# Tuning a minibinder against a TetR/AcrR family regulator

The starting design is a 67-residue minibinder that lays its β-strands and loops across a mostly helical patch of the target, a TetR/AcrR family transcriptional regulator from Peptostreptococcaceae.

Target: MSKWINYIIEEGNRENKLTKKQENILVAAVELISEKGYEKVSTSEIAKRAGVAEGTIFRQYKTKKDLLDAIFIPSFMRFVKPKIIKEFIFSILDKDYSTLESLVEVIVRDRYEFAKDETPLFRIIIQEIISQDYIKEEIKEIFLVDAYPVFIKLTKRLKDKNEITDVDEITFFRIIITNILGFLIPRFVLFPDLQWNDEKEINMVIQNIIKSLT

Starting binder: GELVIKIYEREKFTVILIENYDEEEGKLYLKGMIVIFKEPNGTYPVFVDPYGRVISFEEFKRIIASN

Co-folded model of the target and the binder:
Amino acid sequence: MSKWINYIIEEGNRENKLTKKQENILVAAVELISEKGYEKVSTSEIAKRAGVAEGTIFRQYKTKKDLLDAIFIPSFMRFVKPKIIKEFIFSILDKDYSTLESLVEVIVRDRYEFAKDETPLFRIIIQEIISQDYIKEEIKEIFLVDAYPVFIKLTKRLKDKNEITDVDEITFFRIIITNILGFLIPRFVLFPDLQWNDEKEINMVIQNIIKSLT
Amino acid sequence: GELVIKIYEREKFTVILIENYDEEEGKLYLKGMIVIFKEPNGTYPVFVDPYGRVISFEEFKRIIASN
């Protein structure tokens, strides 16, 4: 079970927000949405996977969106999102990297391991970003307030060391994120059953980013 | 448009978002951002334009003053 799903359950229990049936429903929903995509999952499938009668779900939640909005999204936004962001920002990004290559290798491999180890969560995150109906203001706050100041510092440090060209801070971020997602989305979301050579692709992502920024 | 100022305090920095309300579209647009870094050797501001570029204080003042 994902450490982030476990964290949501533990925080929900600490605040008396989740029953055992609601925990089972949450886990089942996340697993099924990751496997089949949001649109293909039914409340009947969630009930079966969770080991509850379908009528139990319908008494509380008339749609799968109502289910996700009532259980997963509040817990994810309240407990997991700040922790995922802080862990990545402060353990990976907020360090003094001496070379562009060392920074890029660490970022690319860290994000690859996240997508591999947390594939269900990664798939849901990608789906929510694309929808944009969902959390526009909260995504703006995460990017502009929590992540972007760290990218300003990273860019300045690397420019001062002559490791990157005179690139805009937003372009620096965009080049890194688009190259990473350009591999991770096909790898873990679109074509997970293709025979990937992950080490080869990781090295190519790293080299493409370095070439774009030097 | 009307300026909206939002202040976010964090452990290592404070972010000040300056947004402009466009009444025709009913939306807030980023007009500028100030990041005040809290370093062991002191604090210092960085000024950011609506396109995410780090700019001088003089250019920032011109952008904030414009319509």

The binder's Y8, F13, V15, L17, M33, V35 and F37 cover the target helix running from E141 to K153. R10, K12, E19 and E39 form salt bridges, while the loop from G52 to V54 reaches the target's Y148 and E169. Throughout, residues numbered above 67 belong to the target.

All structures here are computed, so every effect on binding is a prediction rather than a measurement. Each variant is built on and compared with the best design so far, called the template.

## 1. Y8->I

Y8, on the first strand, rests against the target's E141 and V145. Predicted affinity after the swap stands below the template's. The variant has no dependable pose to inspect, but a short, branched isoleucine may cover this surface less well than a flat ring.

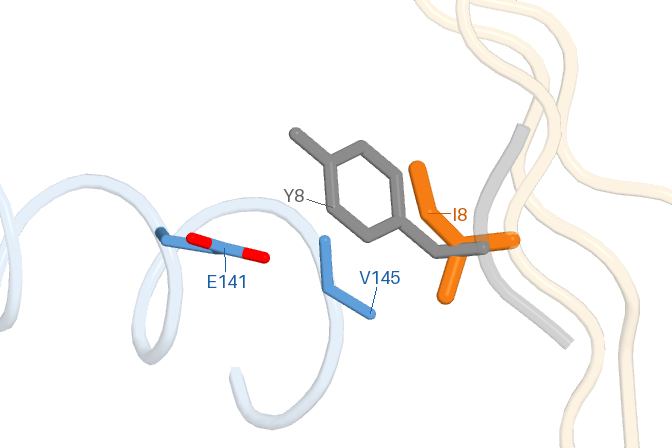
Y8->I near E141 and V145, with the old side chain gray, the new one orange and target residues blue. Each close-up shows one of several predicted models, with close polar atoms joined by dashes; the text counts only contacts that most of the models share.

## 2. K12->S/Y51->F

Both positions are in loops: K12 contacts the target's F90 and pairs with D94, while Y51 grazes I170. The modeled complex binds more tightly, and this variant becomes the template. S12 only brushes D94 and K153, F51 still grazes I170, and E39 loses its bridge to K153. These contacts don't explain the gain, and neither swap can be credited alone.

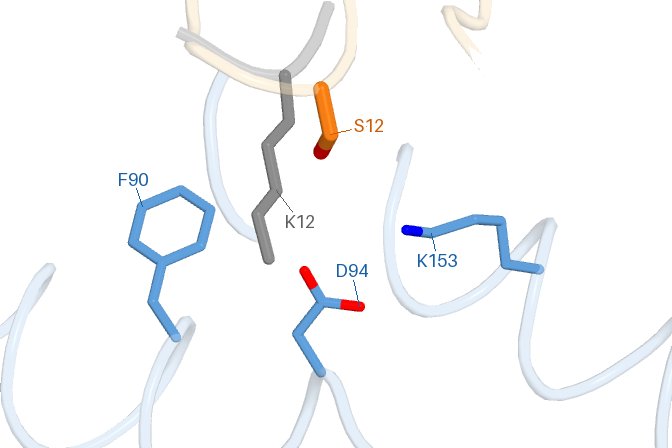
K12->S with the target's F90, D94 and K153.

## 3. R10->T/R53->M

Loop residue R10 forms a salt bridge with the target's D146, and R53, in another loop, leans on D168. The predicted verdict is sharply reduced binding, with no reliable pose. Removing two positive charges beside acidic residues is a plausible cause, though their shares can't be separated.

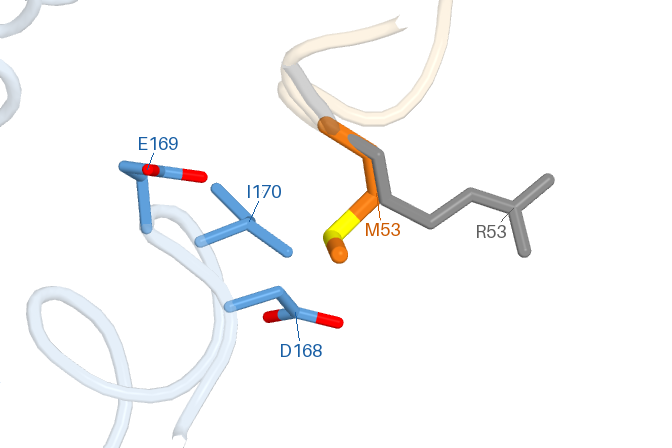
R53->M overlaid on the earlier design's pose, with the target's D168, E169 and I170.

## 4. R10->K/M33->I

R10 pairs with D146, and M33, on the third strand, lies against the target's Y148. This sequence is predicted to bind about as tightly as the template, which stays. K10 keeps the salt bridge, while I33 merely skims L144. Lysine seems able to stand in for arginine, and the M33 contact looks dispensable.

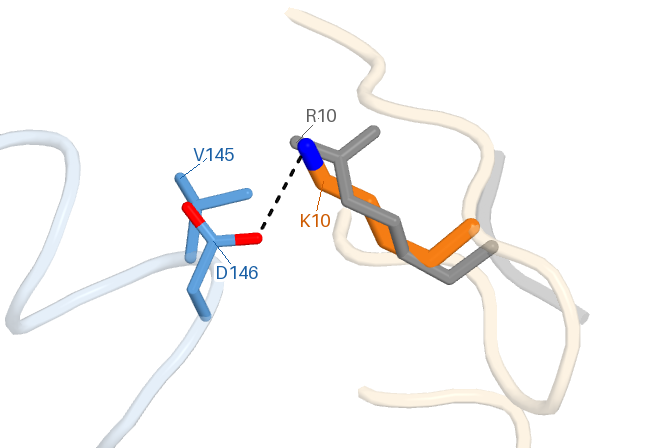
R10->K with the target's V145 and D146.

## 5. F13->H

F13, on the second strand, contacts the target's F90 and P149 in the template. Computed affinity after the swap is higher, so H13 is carried forward. Histidine stays against P149 and hydrogen-bonds to the backbone of V145, which R10 now touches too. The likely advantage is a ring that both packs and satisfies a backbone polar group, something phenylalanine cannot do.

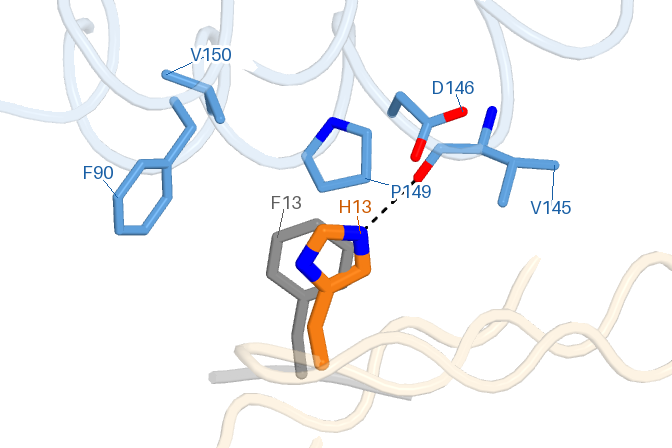
F13->H with the target's F90, V145, D146, P149 and V150.

## 6. F37->K

F37, on the third strand, covers the target's P149, I152 and K153. The modeled complex binds far less tightly. K37 only grazes P149 and K153, and L17 comes away from L144. Lysine probably fails to replace the ring's broad nonpolar face, and it brings a like charge near K153.

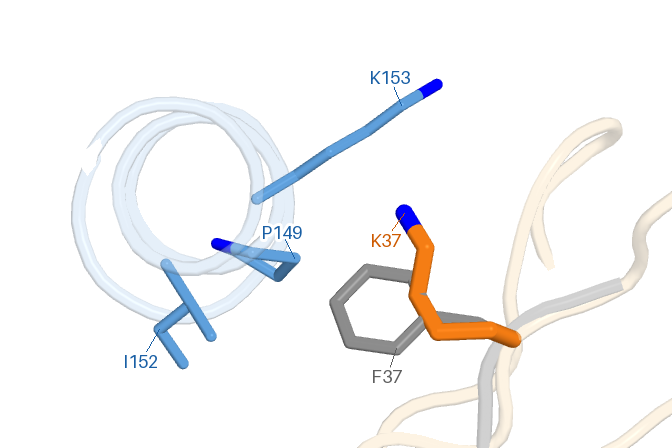
F37->K with the target's P149, I152 and K153.

## 7. R10->A/E39->A

R10 touches V145 and pairs with D146, while E39, on the third strand, again bridges to K153 in this template. The computed verdict is much weaker binding, and the pose becomes uncertain. Alanine can form neither salt bridge, which probably matters, but the paired swaps hide which loss costs more.

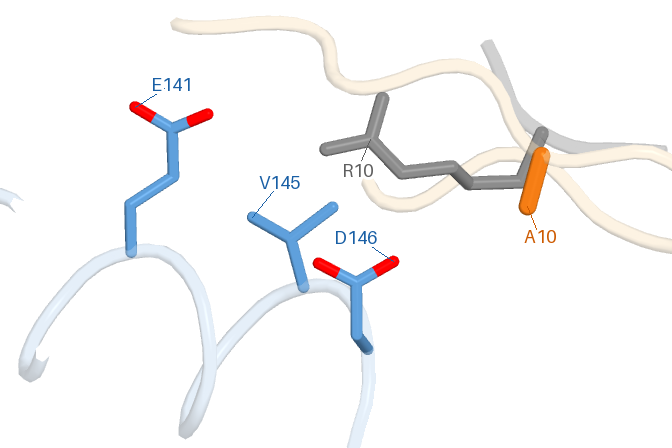
R10->A overlaid on the earlier design's pose, with the target's E141, V145 and D146.

## 8. V15->L

V15, on the second strand, sits against the target's V145. The sequence with leucine is predicted to bind much more loosely. L15 still meets V145, but neighboring L17 loses L144. This suggests a snug spot where extra bulk lifts the strand away.

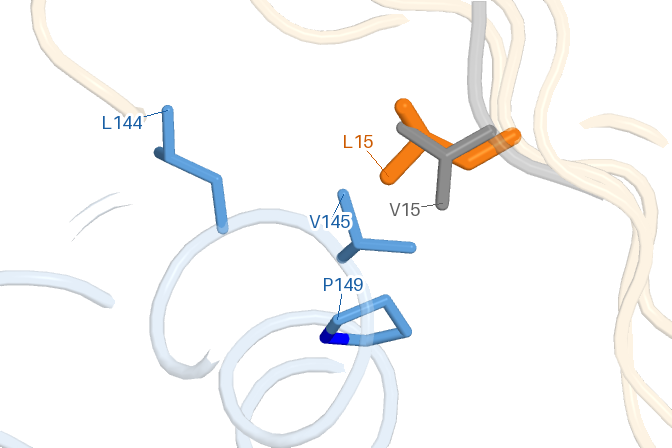
V15->L with the target's L144, V145 and P149.

## 9. L17->M

L17, further along that strand, contacts the target's L144. Predicted affinity stands about level with the template's, and the swap is not kept. M17 holds the same contact, although M33 slips off Y148. Another flexible hydrophobe of similar size apparently does the job.

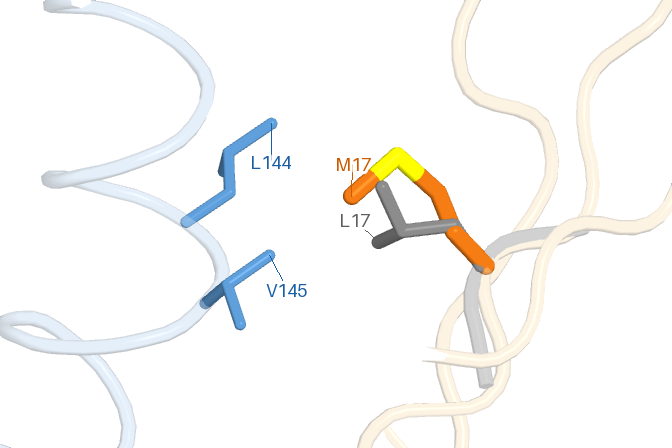
L17->M with the target's L144 and V145.

## 10. L17->H

The same leucine, resting on L144, now becomes a polar ring. The modeled complex binds less tightly. H17 still reaches L144, so the likely problem is chemistry: histidine is a poorer partner for an aliphatic side chain than leucine or methionine.

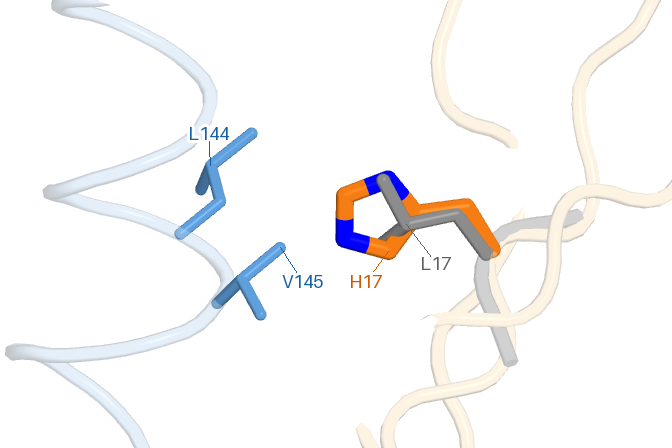
L17->H with the target's L144 and V145.

## 11. R10->Y

R10 supplies a contact with V145 and the salt bridge to D146. The predicted verdict is greatly reduced binding. Y10 touches V145 and hydrogen-bonds to D146, and Y8 gains a hydrogen bond to E141. However, M33 leaves Y148 and V54 loses its backbone bond to E169. A neutral hydrogen bond seems a poor substitute for the charge pair.

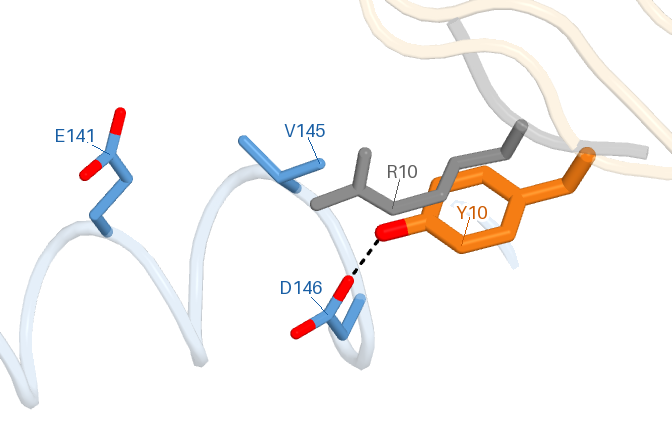
R10->Y with the target's E141, V145 and D146.

## 12. E39->P

E39 pairs with the target's K153. The proline-containing sequence is expected to bind more loosely. P39 makes no lasting contact with the target, so the lost charge pair is a likely cause, though proline can also disturb a strand.

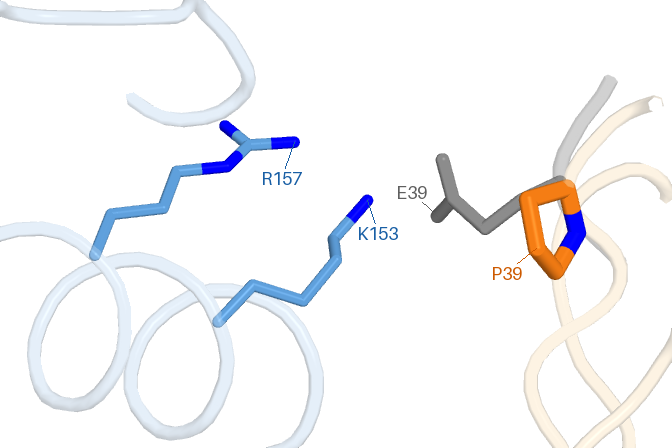
E39->P with the target's K153 and R157.

## 13. Y8->R/E39->Q

Y8 lies over E141 and V145, and E39 bridges to K153. Computed affinity after these swaps falls below the template's. R8 pairs with E141 and keeps touching V145, and the binder's V46 picks up I152, but Q39 finds no steady partner. The gains apparently don't offset losing the ring, the acid or both.

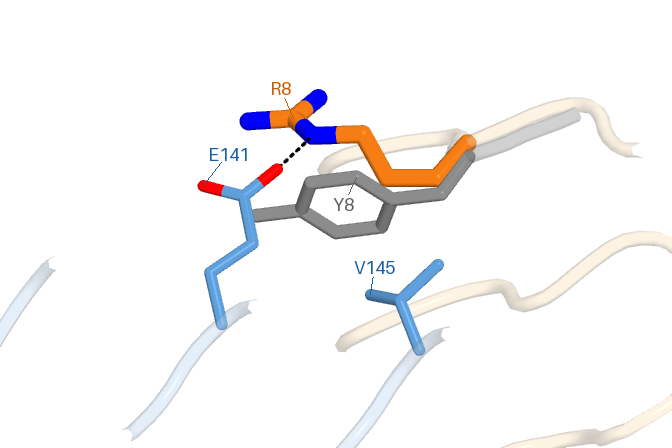
Y8->R with the target's E141 and V145.

## 14. R10->W

R10, against V145 and paired with D146, gives way to the largest aromatic side chain. The complex is predicted to bind far less tightly, and no trustworthy pose emerges. Together with tyrosine and lysine, this suggests the position needs positive charge more than bulk.

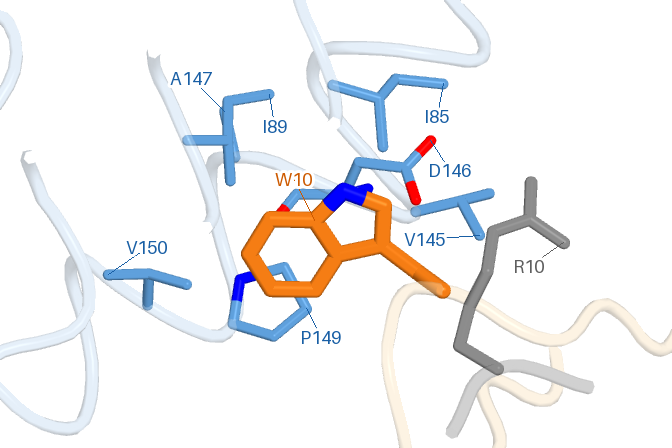
R10->W overlaid on the earlier design's pose, with the target's I85, I89, V145, D146, A147, P149 and V150.

## 15. E39->T

Here the glutamate paired with K153 becomes a short, neutral residue. The modeled verdict is strongly reduced binding. T39 has no persistent target contact, although V46 gains I152. The missing acid is again the likely cause, but the contacts don't show why threonine fares worse than proline.

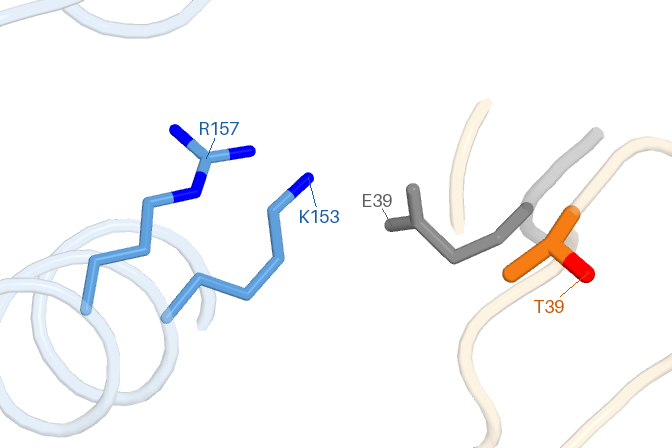
E39->T with the target's K153 and R157.

## 16. V54->L

Loop residue V54 touches the target's I152 and E169, and its backbone hydrogen-bonds to E169. The sequence with leucine is predicted to bind about equally well, so the template stands. L54 keeps both packing contacts but loses the hydrogen bond, while M33 leaves Y148 and R53 leaves D168. The larger hydrophobe may compensate for those losses.

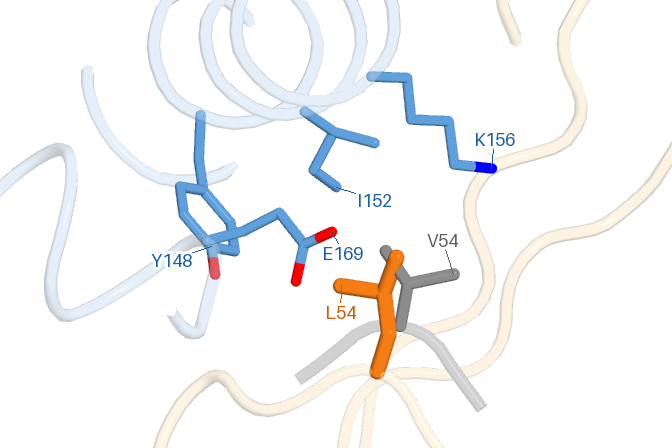
V54->L with the target's Y148, I152, K156 and E169.

## 17. Y8->L/S12->N

Y8 spans E141 and V145, whereas S12 only brushes D94. Predicted affinity after the pair is lower than the template's. L8 retains V145 but not E141, and N12 stays as marginal as serine. Reduced coverage at position 8 would fit the isoleucine result, although this variant doesn't isolate it.

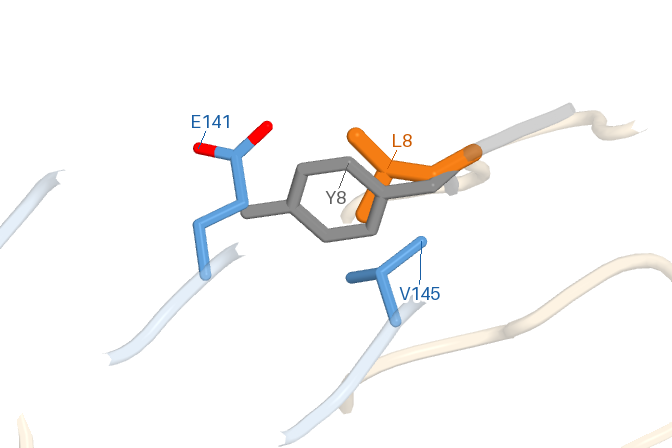
Y8->L with the target's E141 and V145.

## 18. G52->L

G52 has no side chain and holds the target's Y148 through a backbone hydrogen bond. The modeled complex binds more tightly, making this the new template. L52 keeps that bond and nestles against F143, Y148 and I170. R10 loses V145, M33 loses Y148 and R53 loses D168, but filling a hydrophobic space that glycine left empty appears to outweigh all that.

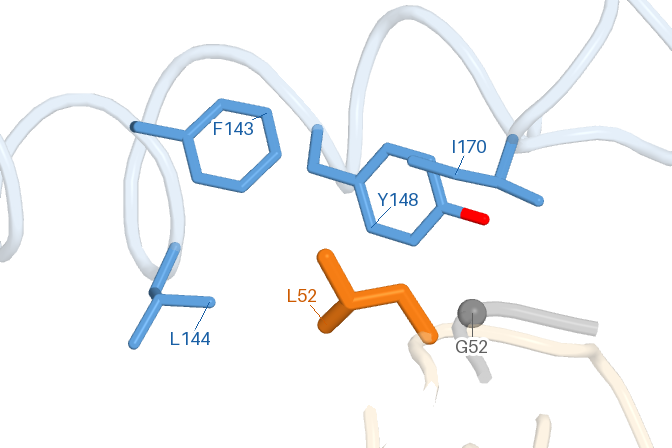
G52->L with the target's F143, L144, Y148 and I170.

## What the predictions favor

The best design carries K12->S/F13->H/Y51->F/G52->L. It has a confidently modeled interface and is predicted to bind far better than the start.

Final binder: GELVIKIYERESHTVILIENYDEEEGKLYLKGMIVIFKEPNGTYPVFVDPFLRVISFEEFKRIIASN

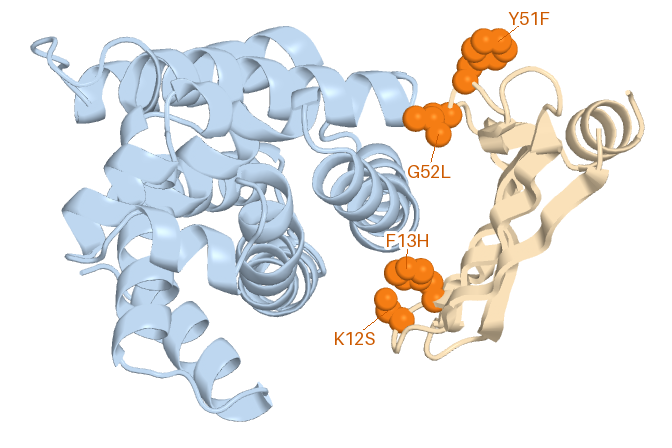
The final complex, with the target pale blue, the binder pale orange and side chains that differ from the start as orange spheres.

The predictions favor a close-fitting, largely nonpolar face along the target helix. That means tyrosine at binder position 8 over E141 and V145, a small valine at 15, leucine or methionine at 17 against L144, and phenylalanine at 37 over P149, I152 and K153. Histidine at 13 adds a backbone hydrogen bond, and leucine at 52 fills the space by F143, Y148 and I170. Position 54 accepts valine or leucine, and 33 looks tolerant too.

Around that face, the models prefer a positive residue at 10 for the target's D146 and an acid at 39 for its K153 or, in the final design, R157. The original salt bridge at 12 appears unnecessary. The changes to avoid are neutral residues at 10 or 39, aliphatic replacements at 8, extra bulk at 15, and polar or charged side chains at 17 or 37.